Interviewer: What is the target?

Designer: It is a DUF6573 family protein from Colwelliaceae, possibly just one domain of it, and the binder is a nanobody.

Interviewer: The target's sequence is: MDSELIDVSETAADVGYGFNTIGAPVFLTQKLWNLCVHWEQKNTDEQGFQEQNARLWDVLFICGTSLELNLQSFFNSMSHQYSILVIPRDGTSTAPVRAQLEASGNSEQGTLEIDLIDLVPNESEAW

The starting nanobody is: DVQLQASGGGSVQAGGSLRLSCVASQNVFSKGGGGWYRQVPGSQRERVALIAGLNLIYAGSVEGRFTISRDNAKNSIYLQMNNLKPEDSAVYYCRAFYKGHYWGQGTQVTVSS

The predicted pose of the binder on its target:
């Protein structure tokens, strides 16, 4: 098993939008969970205050709302790419970076899985 | 049981600004998210702006003019509305996303030509 999956279906249902339209159980990969969601007091001491549940809502809110706007594309490819701002749980980062994420449909299991593809610098467009 | 109180509506001329406030009875905006919606009579409520942890979403029609923000110490979210247009006239509702959904009472915004 490459990684264990974390079931976030209850929160995804509370988010709604594309998650309700698709209606599948929603899972995060362990990589995404560990870097972008999991948060405890020692992380706050090192990197500033964050809340694990709010971090989970960032992952799912952006997914659900952008999925709702891109349903045709999702159903054609069973893939939805999006990005969020996050302070990764790496012990040192104090400013947001951009996490590139992908929600993939698994037609055999009838599930959605969200994975972390890359963390890239958060570059503001000057223009 | 979470209660949300929205305020700050009023009447302004086109091009003017207003700042809406929404205060929660519990610390819900930091633990989940919040947002502003608006409704014109005869239409469904439409999303205006959402905020979660670090991420913001705006409706295309208000992007660049409206700014959502949050103050966790005051259990509050805000909507700064600049360069208002007559089509922004609506009842504005705040919403909290935390173990379900909670709505505030509306506050009327009226923008005259």
């Amino acid at each position: 098993m490459d990684s264990e999956l974390i079931d976030v279906s209850e929160t995804a249902a509370d988010v709604g939008y594309g998650f309700n339209t698709i209606g599948a159980p929603v899972f995060l990969t362990q990589k995404l969970w560990n870097l972008c969601v999991h948060w405890e007091q020692k992380n706050t001491d090192e990197q500033g205050f964050q809340e694990q549940n709010a971090r989970l809502w960032d992952v799912l809110f952006i997914c659900g709302t952008s999925l709702e706007l891109n349903l045709q594309s999702f159903f054609n490819s069973m893939s939805h790419q999006y990005s969020i701002l996050v302070i990764p749980r790496d012990g040192t980062s104090t400013a947001p970076v951009r996490a590139q994420l992908e929600a993939s449909g698994n037609s055999e299991q009838g599930t959605l899985e969200i994975d972390l593809i890359d963390l890239v610098p958060n570059e503001s467009e000057a223009w | 049981d979470v209660q949300l109180q929205a305020s700050g509506g009023g009447s302004v001329q086109a091009g003017g600004s207003l700042r809406l406030s929404c205060v929660a009875s519990q610390n819900v905006f930091s633990k989940g998210g919040g947002g502003w919606y608006r409704q014109v009579p005869g239409s469904q409520r439409e999303r205006v702006a959402l905020i979660a942890g670090l991420n913001l979403i705006y409706a295309g029609s208000v992007e660049g003019r409206f700014t959502i923000s949050r103050d966790n110490a005051k259990n509050s979210i805000y909507l700064q509305m600049n360069n208002l247009k007559p089509e922004d006239s609506a009842v504005y509702y705040c919403r909290a996303f935390y173990k379900g959904h909670y709505w505030g009472q509306g506050t009327q915004v009226t923008v005259s030509s």

Where is the site?

Designer: It centres on the target's helical face bearing Trp57, Asp58, Phe61 and Ile62, flanked by Asp14, Tyr17 and the strand from Ile84 to Val86. Numbering is sequential along each chain, rather than by an antibody scheme. All structures and changes in binding here are predictions, not measurements. Each design is compared with its parent, the best so far.

Interviewer: What comes of mutating the nanobody's CDR2 with Leu50Tyr and Leu56Ala?

Designer: The design ranks better and becomes the parent. Leu50 packs against the target's Phe61; tyrosine keeps that contact, reaches the target's Trp57 and hydrogen bonds to its backbone. A ring with a hydroxyl plausibly suits this aromatic patch. Position 56 has no steady contact either way, but the mutations are not separated.

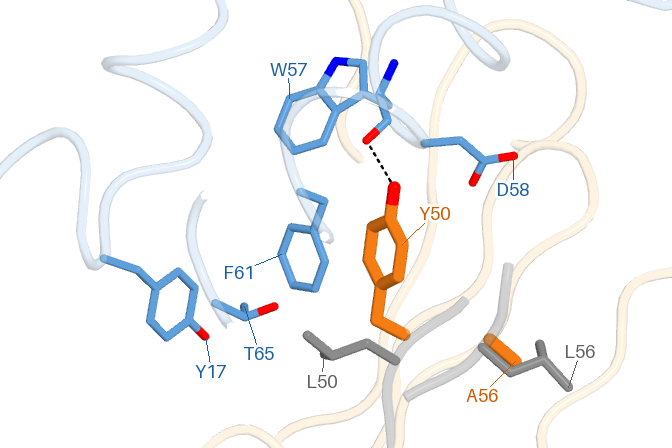
Leu50Tyr and Leu56Ala near the target's Trp57 and Phe61, with old side chains gray, new ones orange and target residues blue. Each close-up shows one of several predicted models, with close polar atoms joined by dashes; the text goes by what most predictions agree on, which may be fewer bonds.

Interviewer: What about Gly32Ser and Gly33Ala in CDR1, with Gly53Tyr in CDR2?

Designer: This ranks better, and all three carry forward. The glycines offer little contact. Now Ser32 rests on the target's Trp57, Ala33 on its Trp57 and Phe61, and Tyr53 on its Gln50, Ala54 and Arg55. The nanobody's Tyr50 also hydrogen bonds to the target's Tyr17. Filling empty space probably helps, though no single mutation can take the credit.

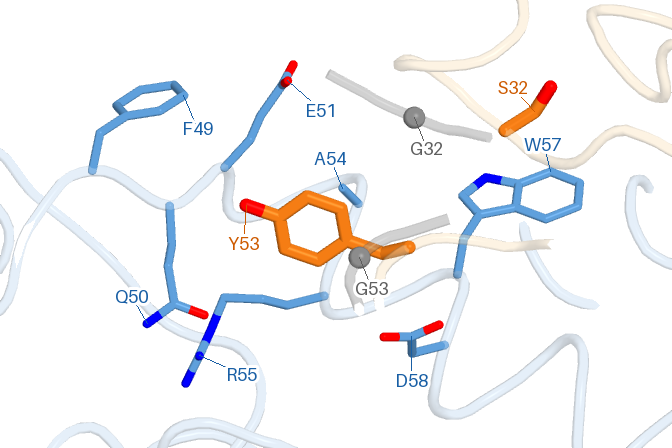
Gly53Tyr and Gly32Ser beside the target's Gln50, Ala54, Arg55 and Trp57.

Interviewer: And Ser30Pro, Tyr53Asn and Phe97Ile?

Designer: They rank worse. Position 30 only grazes the target either way. Asn53 on the nanobody hydrogen bonds to the target's Gln50 and Asp58 but gives up packing on its Arg55. In CDR3, Phe97 touches the target's Tyr17, Trp57 and Phe61, whereas isoleucine keeps only Trp57. Losing the rings may cost more than the new bonds repay.

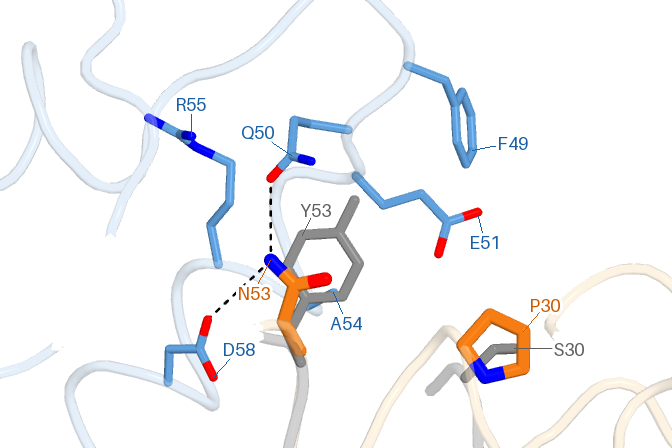
Tyr53Asn and Ser30Pro near the target's Gln50, Glu51, Ala54 and Asp58.

Interviewer: How does Ala33Leu with Leu54Val fare?

Designer: It ranks far worse, with no reliable pose to inspect. In the parent, Ala33 lies against the target's Trp57 and Phe61, and Leu54 against its Leu85 and Val86. Leucine might crowd the first spot, or valine fall short of the second.

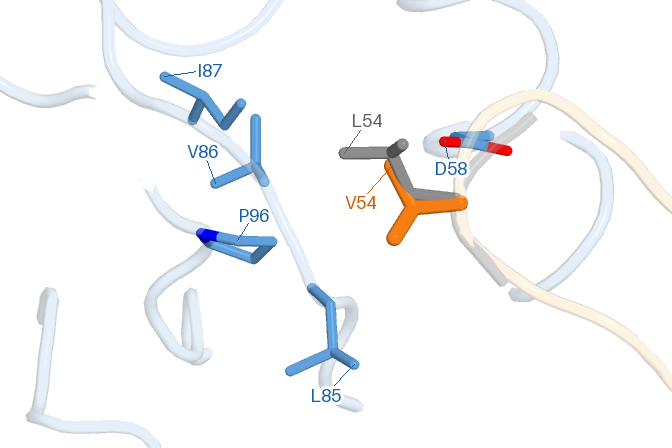
Leu54Val near the target's Asp58, Leu85 and Val86.

Interviewer: Suppose the mutations are Ser32Asp and Leu54Phe?

Designer: That design ranks far worse. Asp32 trades packing on the target's Trp57 for a hydrogen bond to its Asn53. Phe54 reaches the target's Ile87 and Pro96, but loses Val86 and the backbone hydrogen bond to Asp58. The nanobody's Lys31 and Tyr37 lose hydrogen bonds too, so added charge or bulk may unsettle the fit.

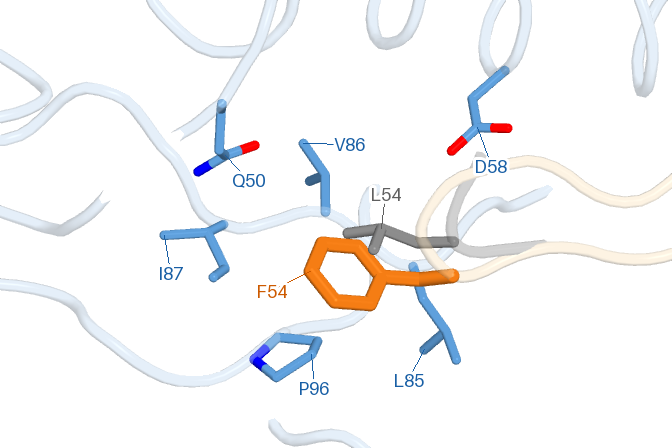
Leu54Phe beside the target's Leu85, Val86, Ile87 and Pro96.

Interviewer: What happens with Ala52Met, Asn55Trp and Arg95Ile?

Designer: Together they rank far worse. Met52 adds the target's Ile62 to alanine's contacts with Asp58 and Phe61. Trp55 keeps much of asparagine's network but loses packing and a backbone hydrogen bond with the target's Asp58. Ile95, in CDR3, cannot make arginine's hydrogen bond to the target's Tyr17. Crowding and lost polar contacts are both plausible causes.

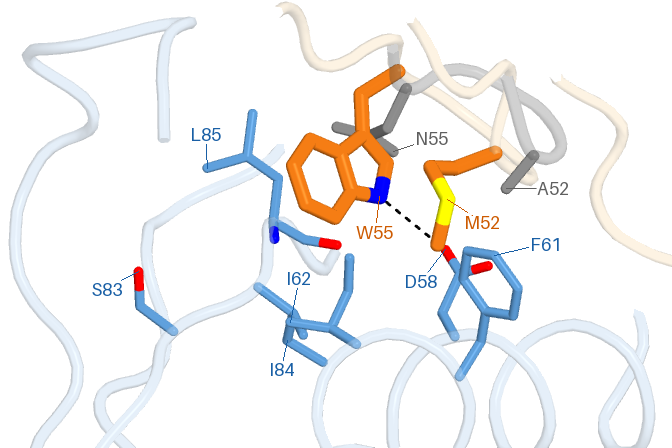
Asn55Trp and Ala52Met near the target's Asp58, Phe61 and Ile62, with the old binder laid onto the new pose.

Interviewer: And the combination of Ser30Thr, Ser32Asn and Asn55Phe?

Designer: It also ranks far worse, and its placement is too uncertain to read. The parent's Asn55 hydrogen bonds to the target's Asp58 and Leu85 backbone, which a phenylalanine side chain cannot do. That is a likely cost, though the CDR1 mutations may contribute.

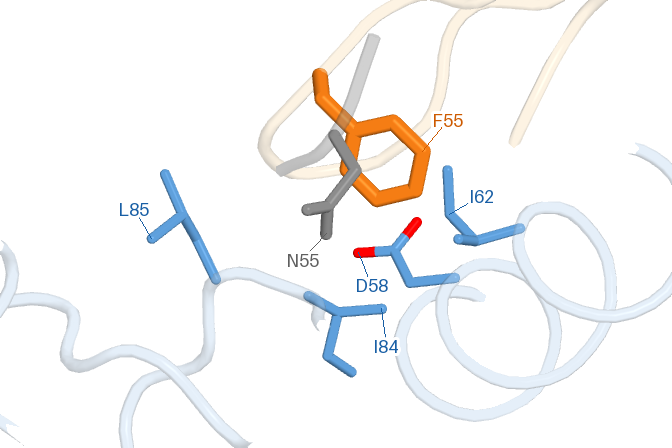
Asn55Phe near the target's Asp58, Ile62, Ile84 and Leu85.

Interviewer: What does Ala52Ser do alone?

Designer: It ranks about the same, so the parent stays. Serine keeps alanine's packing on the target's Asp58 and Phe61 and adds a hydrogen bond to Asp58. That bond may merely repay the cost of taking a hydroxyl out of water.

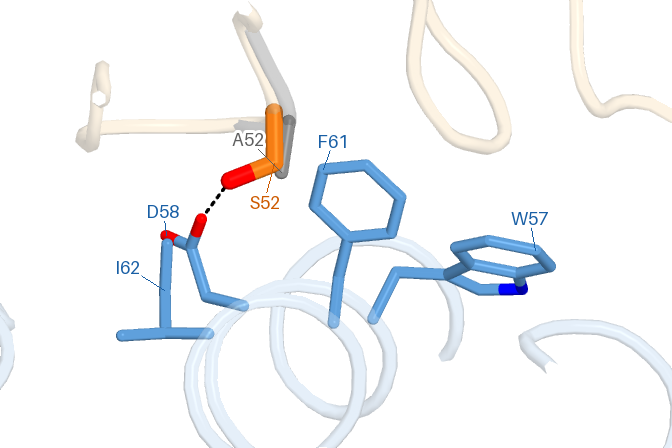
Ala52Ser beside the target's Asp58 and Phe61.

Interviewer: And Ala33Leu by itself?

Designer: That one mutation ranks far worse. Leucine still touches the target's Trp57 and Phe61, but the nanobody's Ser32 loses the target's Trp57, Tyr37 loses its bond to Tyr17, and Tyr50 leaves Thr65. I infer that the space suits a methyl group and that leucine displaces its neighbours.

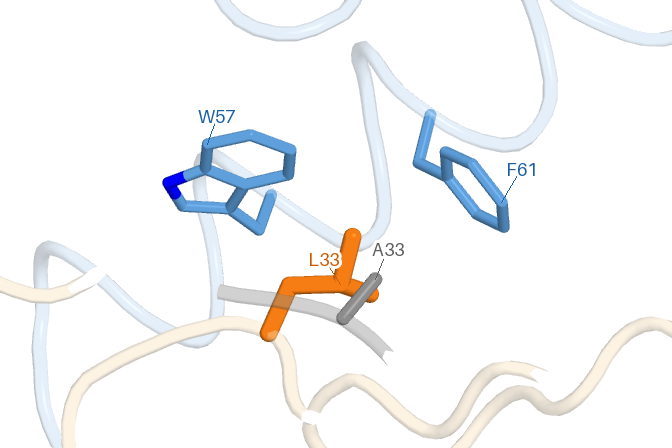
Ala33Leu against the target's Trp57 and Phe61.

Interviewer: How about Ala33Gly, Ala52Ser and Tyr53Ser?

Designer: The result ranks worse. Gly33 only brushes the target's Trp57. Ser52 and Ser53 hydrogen bond to the target's Asp58 and Gln50 respectively, but packing thins at both positions, and the nanobody's Tyr37 and Tyr50 lose their bonds to the target's Tyr17. Since Ala52Ser alone is neutral, the other mutations are likelier causes.

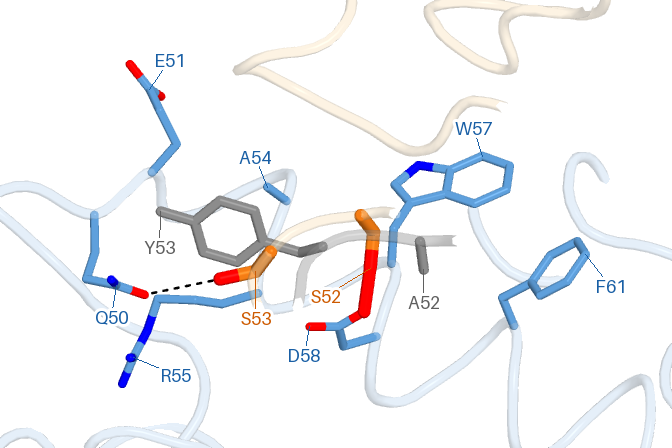
Tyr53Ser and Ala52Ser near the target's Gln50, Ala54 and Asp58.

Interviewer: Where does Phe97His land?

Designer: It ranks worse than the parent. Histidine keeps the target's Trp57 but loses its Tyr17 and Phe61, just as isoleucine does. A smaller, more polar ring apparently cannot span this aromatic cluster.

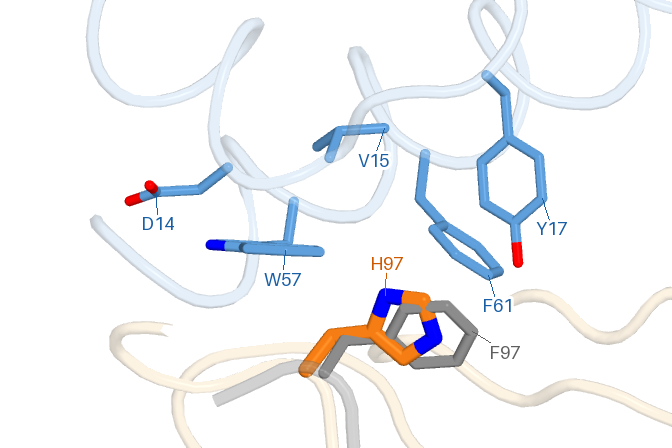
Phe97His among the target's Tyr17, Trp57 and Phe61.

Interviewer: What if Ala52Ser comes with Tyr53Gly?

Designer: The pair ranks worse. Ser52 gains hydrogen bonds to the target's Trp57 and Asp58. Gly53 keeps the backbone bond to Asp58 but loses all packing on the target's Gln50, Ala54 and Arg55. With Ala52Ser neutral alone, this points to the value of the tyrosine side chain.

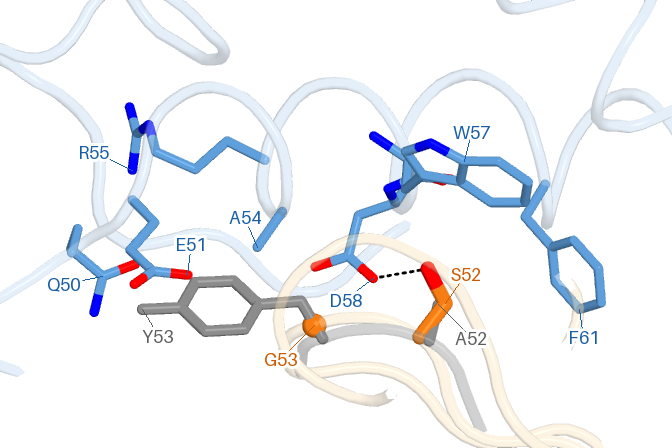
Ala52Ser and Tyr53Gly near the target's Gln50, Ala54, Arg55 and Asp58.

Interviewer: What of Tyr50Phe, Leu54Tyr and Asn55Lys?

Designer: These rank far worse, and no dependable pose emerges. Phe50 lacks the hydroxyl that bonds to the target's Tyr17, Tyr54 brings bulk beside its strand, and Lys55 replaces a compact amide with a long, charged chain. Any could be responsible.

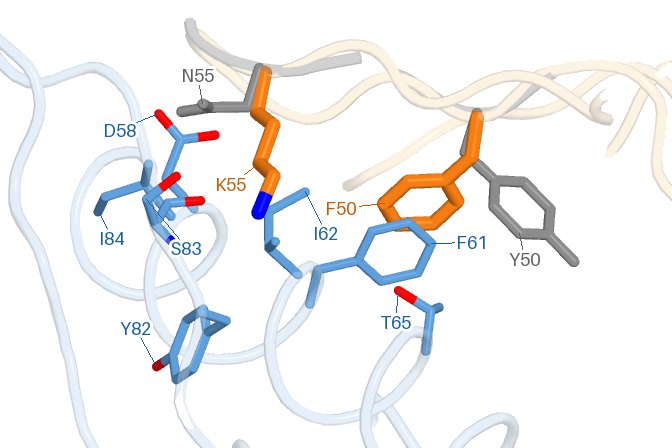
Asn55Lys and Tyr50Phe near the target's Asp58, Phe61 and Ile62, with the variant laid onto the earlier design's pose.

Interviewer: How does Arg95Tyr compare?

Designer: It ranks far worse. Arginine hydrogen bonds to the target's Tyr17, while tyrosine finds no steady partner. The nanobody's Phe97 also shifts from the target's Phe61 to its Asp14. Arginine's long, flexible donor may therefore support the surrounding CDR3 contacts too.

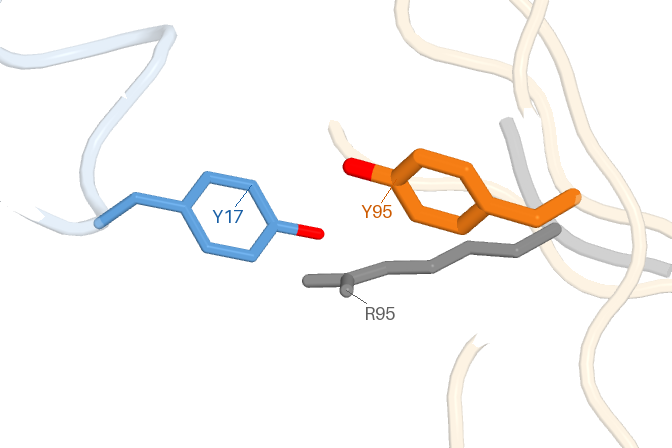
Arg95Tyr near the target's Tyr17.

Interviewer: And Ser30Pro with Tyr50Val?

Designer: This design ranks worse. Position 30 remains peripheral. Val50 keeps the target's Phe61 but loses the packing on its Thr65 and the hydrogen bond to its Tyr17. Shorter reach is the likely explanation, although proline's effect is not isolated.

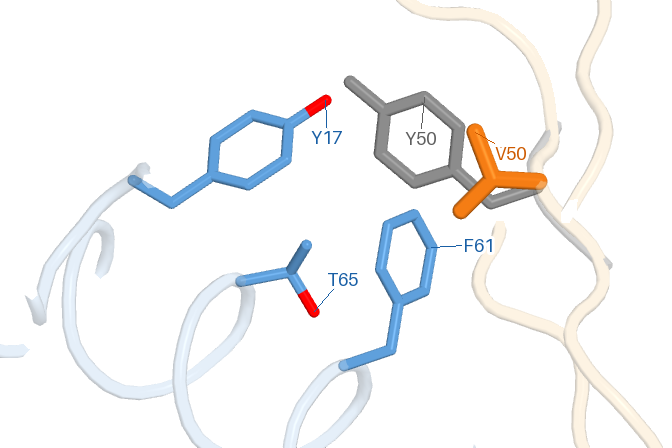
Tyr50Val beside the target's Tyr17, Phe61 and Thr65.

Interviewer: What does reverting with Ser32Gly do?

Designer: It ranks far better and becomes the parent. Position 32 itself loses most of its contact with the target's Trp57, and the nanobody's Leu54 leaves the target's Leu85. However, the nanobody's Tyr98 now packs on Trp57, its Lys99 backbone bonds to the target's Asp14, and its Tyr53 bonds to the target's Glu51 backbone. Glycine may give CDR3 room to settle. The earlier gain involving Gly32Ser thus probably comes from the accompanying mutations.

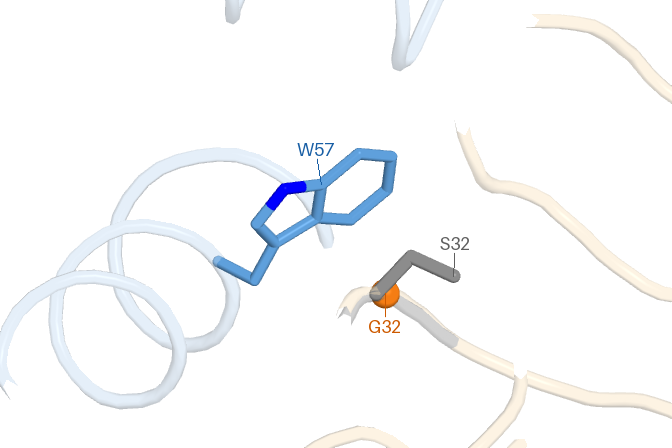
Ser32Gly beside the target's Trp57.

Interviewer: From there, what about Leu54Asp, Phe97Tyr and Lys99Tyr?

Designer: The design ranks far worse, without a trustworthy pose. Asp54 would put a negative charge near the target's Val86 and acidic Asp58, and Tyr97 would add a hydroxyl within the aromatic cluster. Lys99 bonds through its backbone, so the effect of replacing it is less clear.

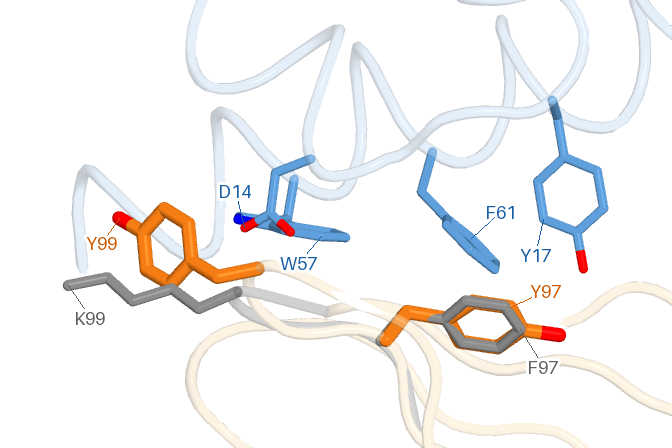
Phe97Tyr and Lys99Tyr near the target's Asp14, Tyr17, Trp57 and Phe61, with the variant laid onto the earlier design's pose.

Interviewer: And Tyr53Leu with Leu54Ile?

Designer: They rank far worse. Leu53 keeps most of tyrosine's packing but cannot bond to the target's Glu51 backbone. Ile54 adds the target's Leu85 and Pro96, yet the nanobody's Lys31 and Arg95 lose bonds to the target's Trp57 and Tyr17. These changes only partly explain so large a drop.

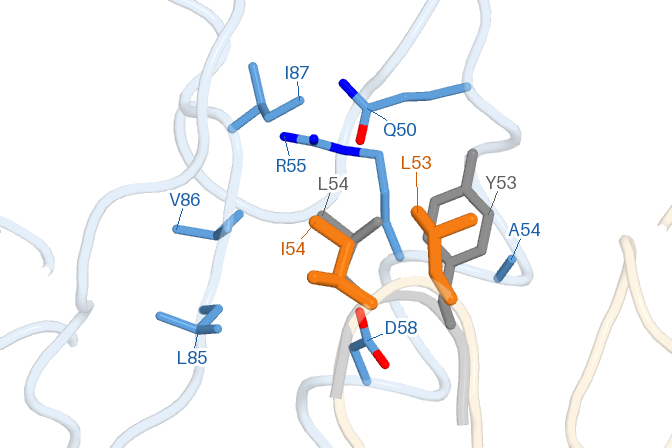
Tyr53Leu and Leu54Ile near the target's Gln50, Arg55, Leu85 and Val86.

Interviewer: What happens with Gly32Arg, Ala52Gly and Arg95Glu?

Designer: This combination ranks far worse. Arg32 packs on the target's Trp57, but the nanobody's Lys31 loses its backbone bonds to the target's Asn53 and Trp57. Gly52 gives up packing on the target's Asp58 and Phe61, and Glu95 loses the bond to its Tyr17. Each could plausibly hurt.

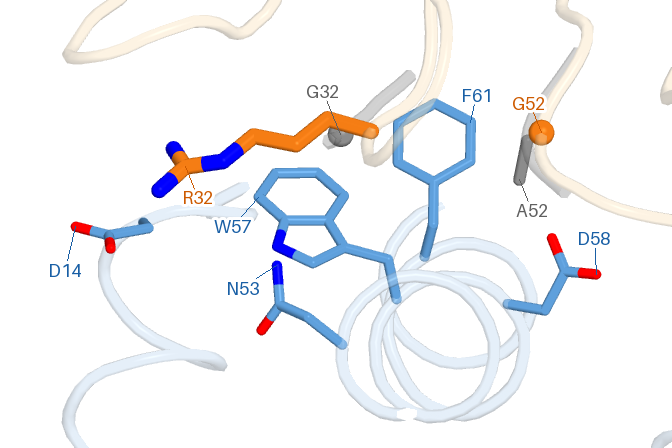
Ala52Gly and Gly32Arg near the target's Asn53, Trp57, Asp58 and Phe61.

Interviewer: Which design is best overall?

Designer: The one made by Ser32Gly. It differs from the start by Gly33Ala, Leu50Tyr, Gly53Tyr and Leu56Ala, ranks far better, and has a confidently predicted interface.

Its sequence is: DVQLQASGGGSVQAGGSLRLSCVASQNVFSKGAGGWYRQVPGSQRERVAYIAYLNAIYAGSVEGRFTISRDNAKNSIYLQMNNLKPEDSAVYYCRAFYKGHYWGQGTQVTVSS

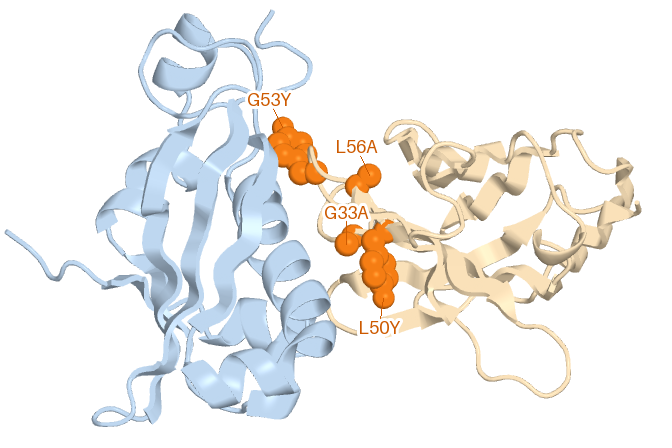
The final complex, with the target pale blue, the binder pale orange and side chains that differ from the start as orange spheres.

Interviewer: So what does this target want from a binder?

Designer: The predictions favor covering its Trp57 and Phe61 with closely fitted side chains: alanine at nanobody position 33, tyrosine at 50 and phenylalanine at 97, with glycine at 32 and alanine or serine at 52. The target's Tyr17 takes hydrogen bonds from the nanobody's Tyr37, Tyr50 and Arg95. Its Asp58 is met by the CDR2 backbone and Asn55, while the nanobody's Tyr53 covers the target's Gln50, Ala54 and Arg55.

The predictions argue against bulk at nanobody position 33, replacing Arg95, and giving up the rings at 50, 53 or 97. Leu54 and Asn55 look worth keeping, though they are only ever changed alongside other residues. An extra contact seems to offer little if it disturbs those around it.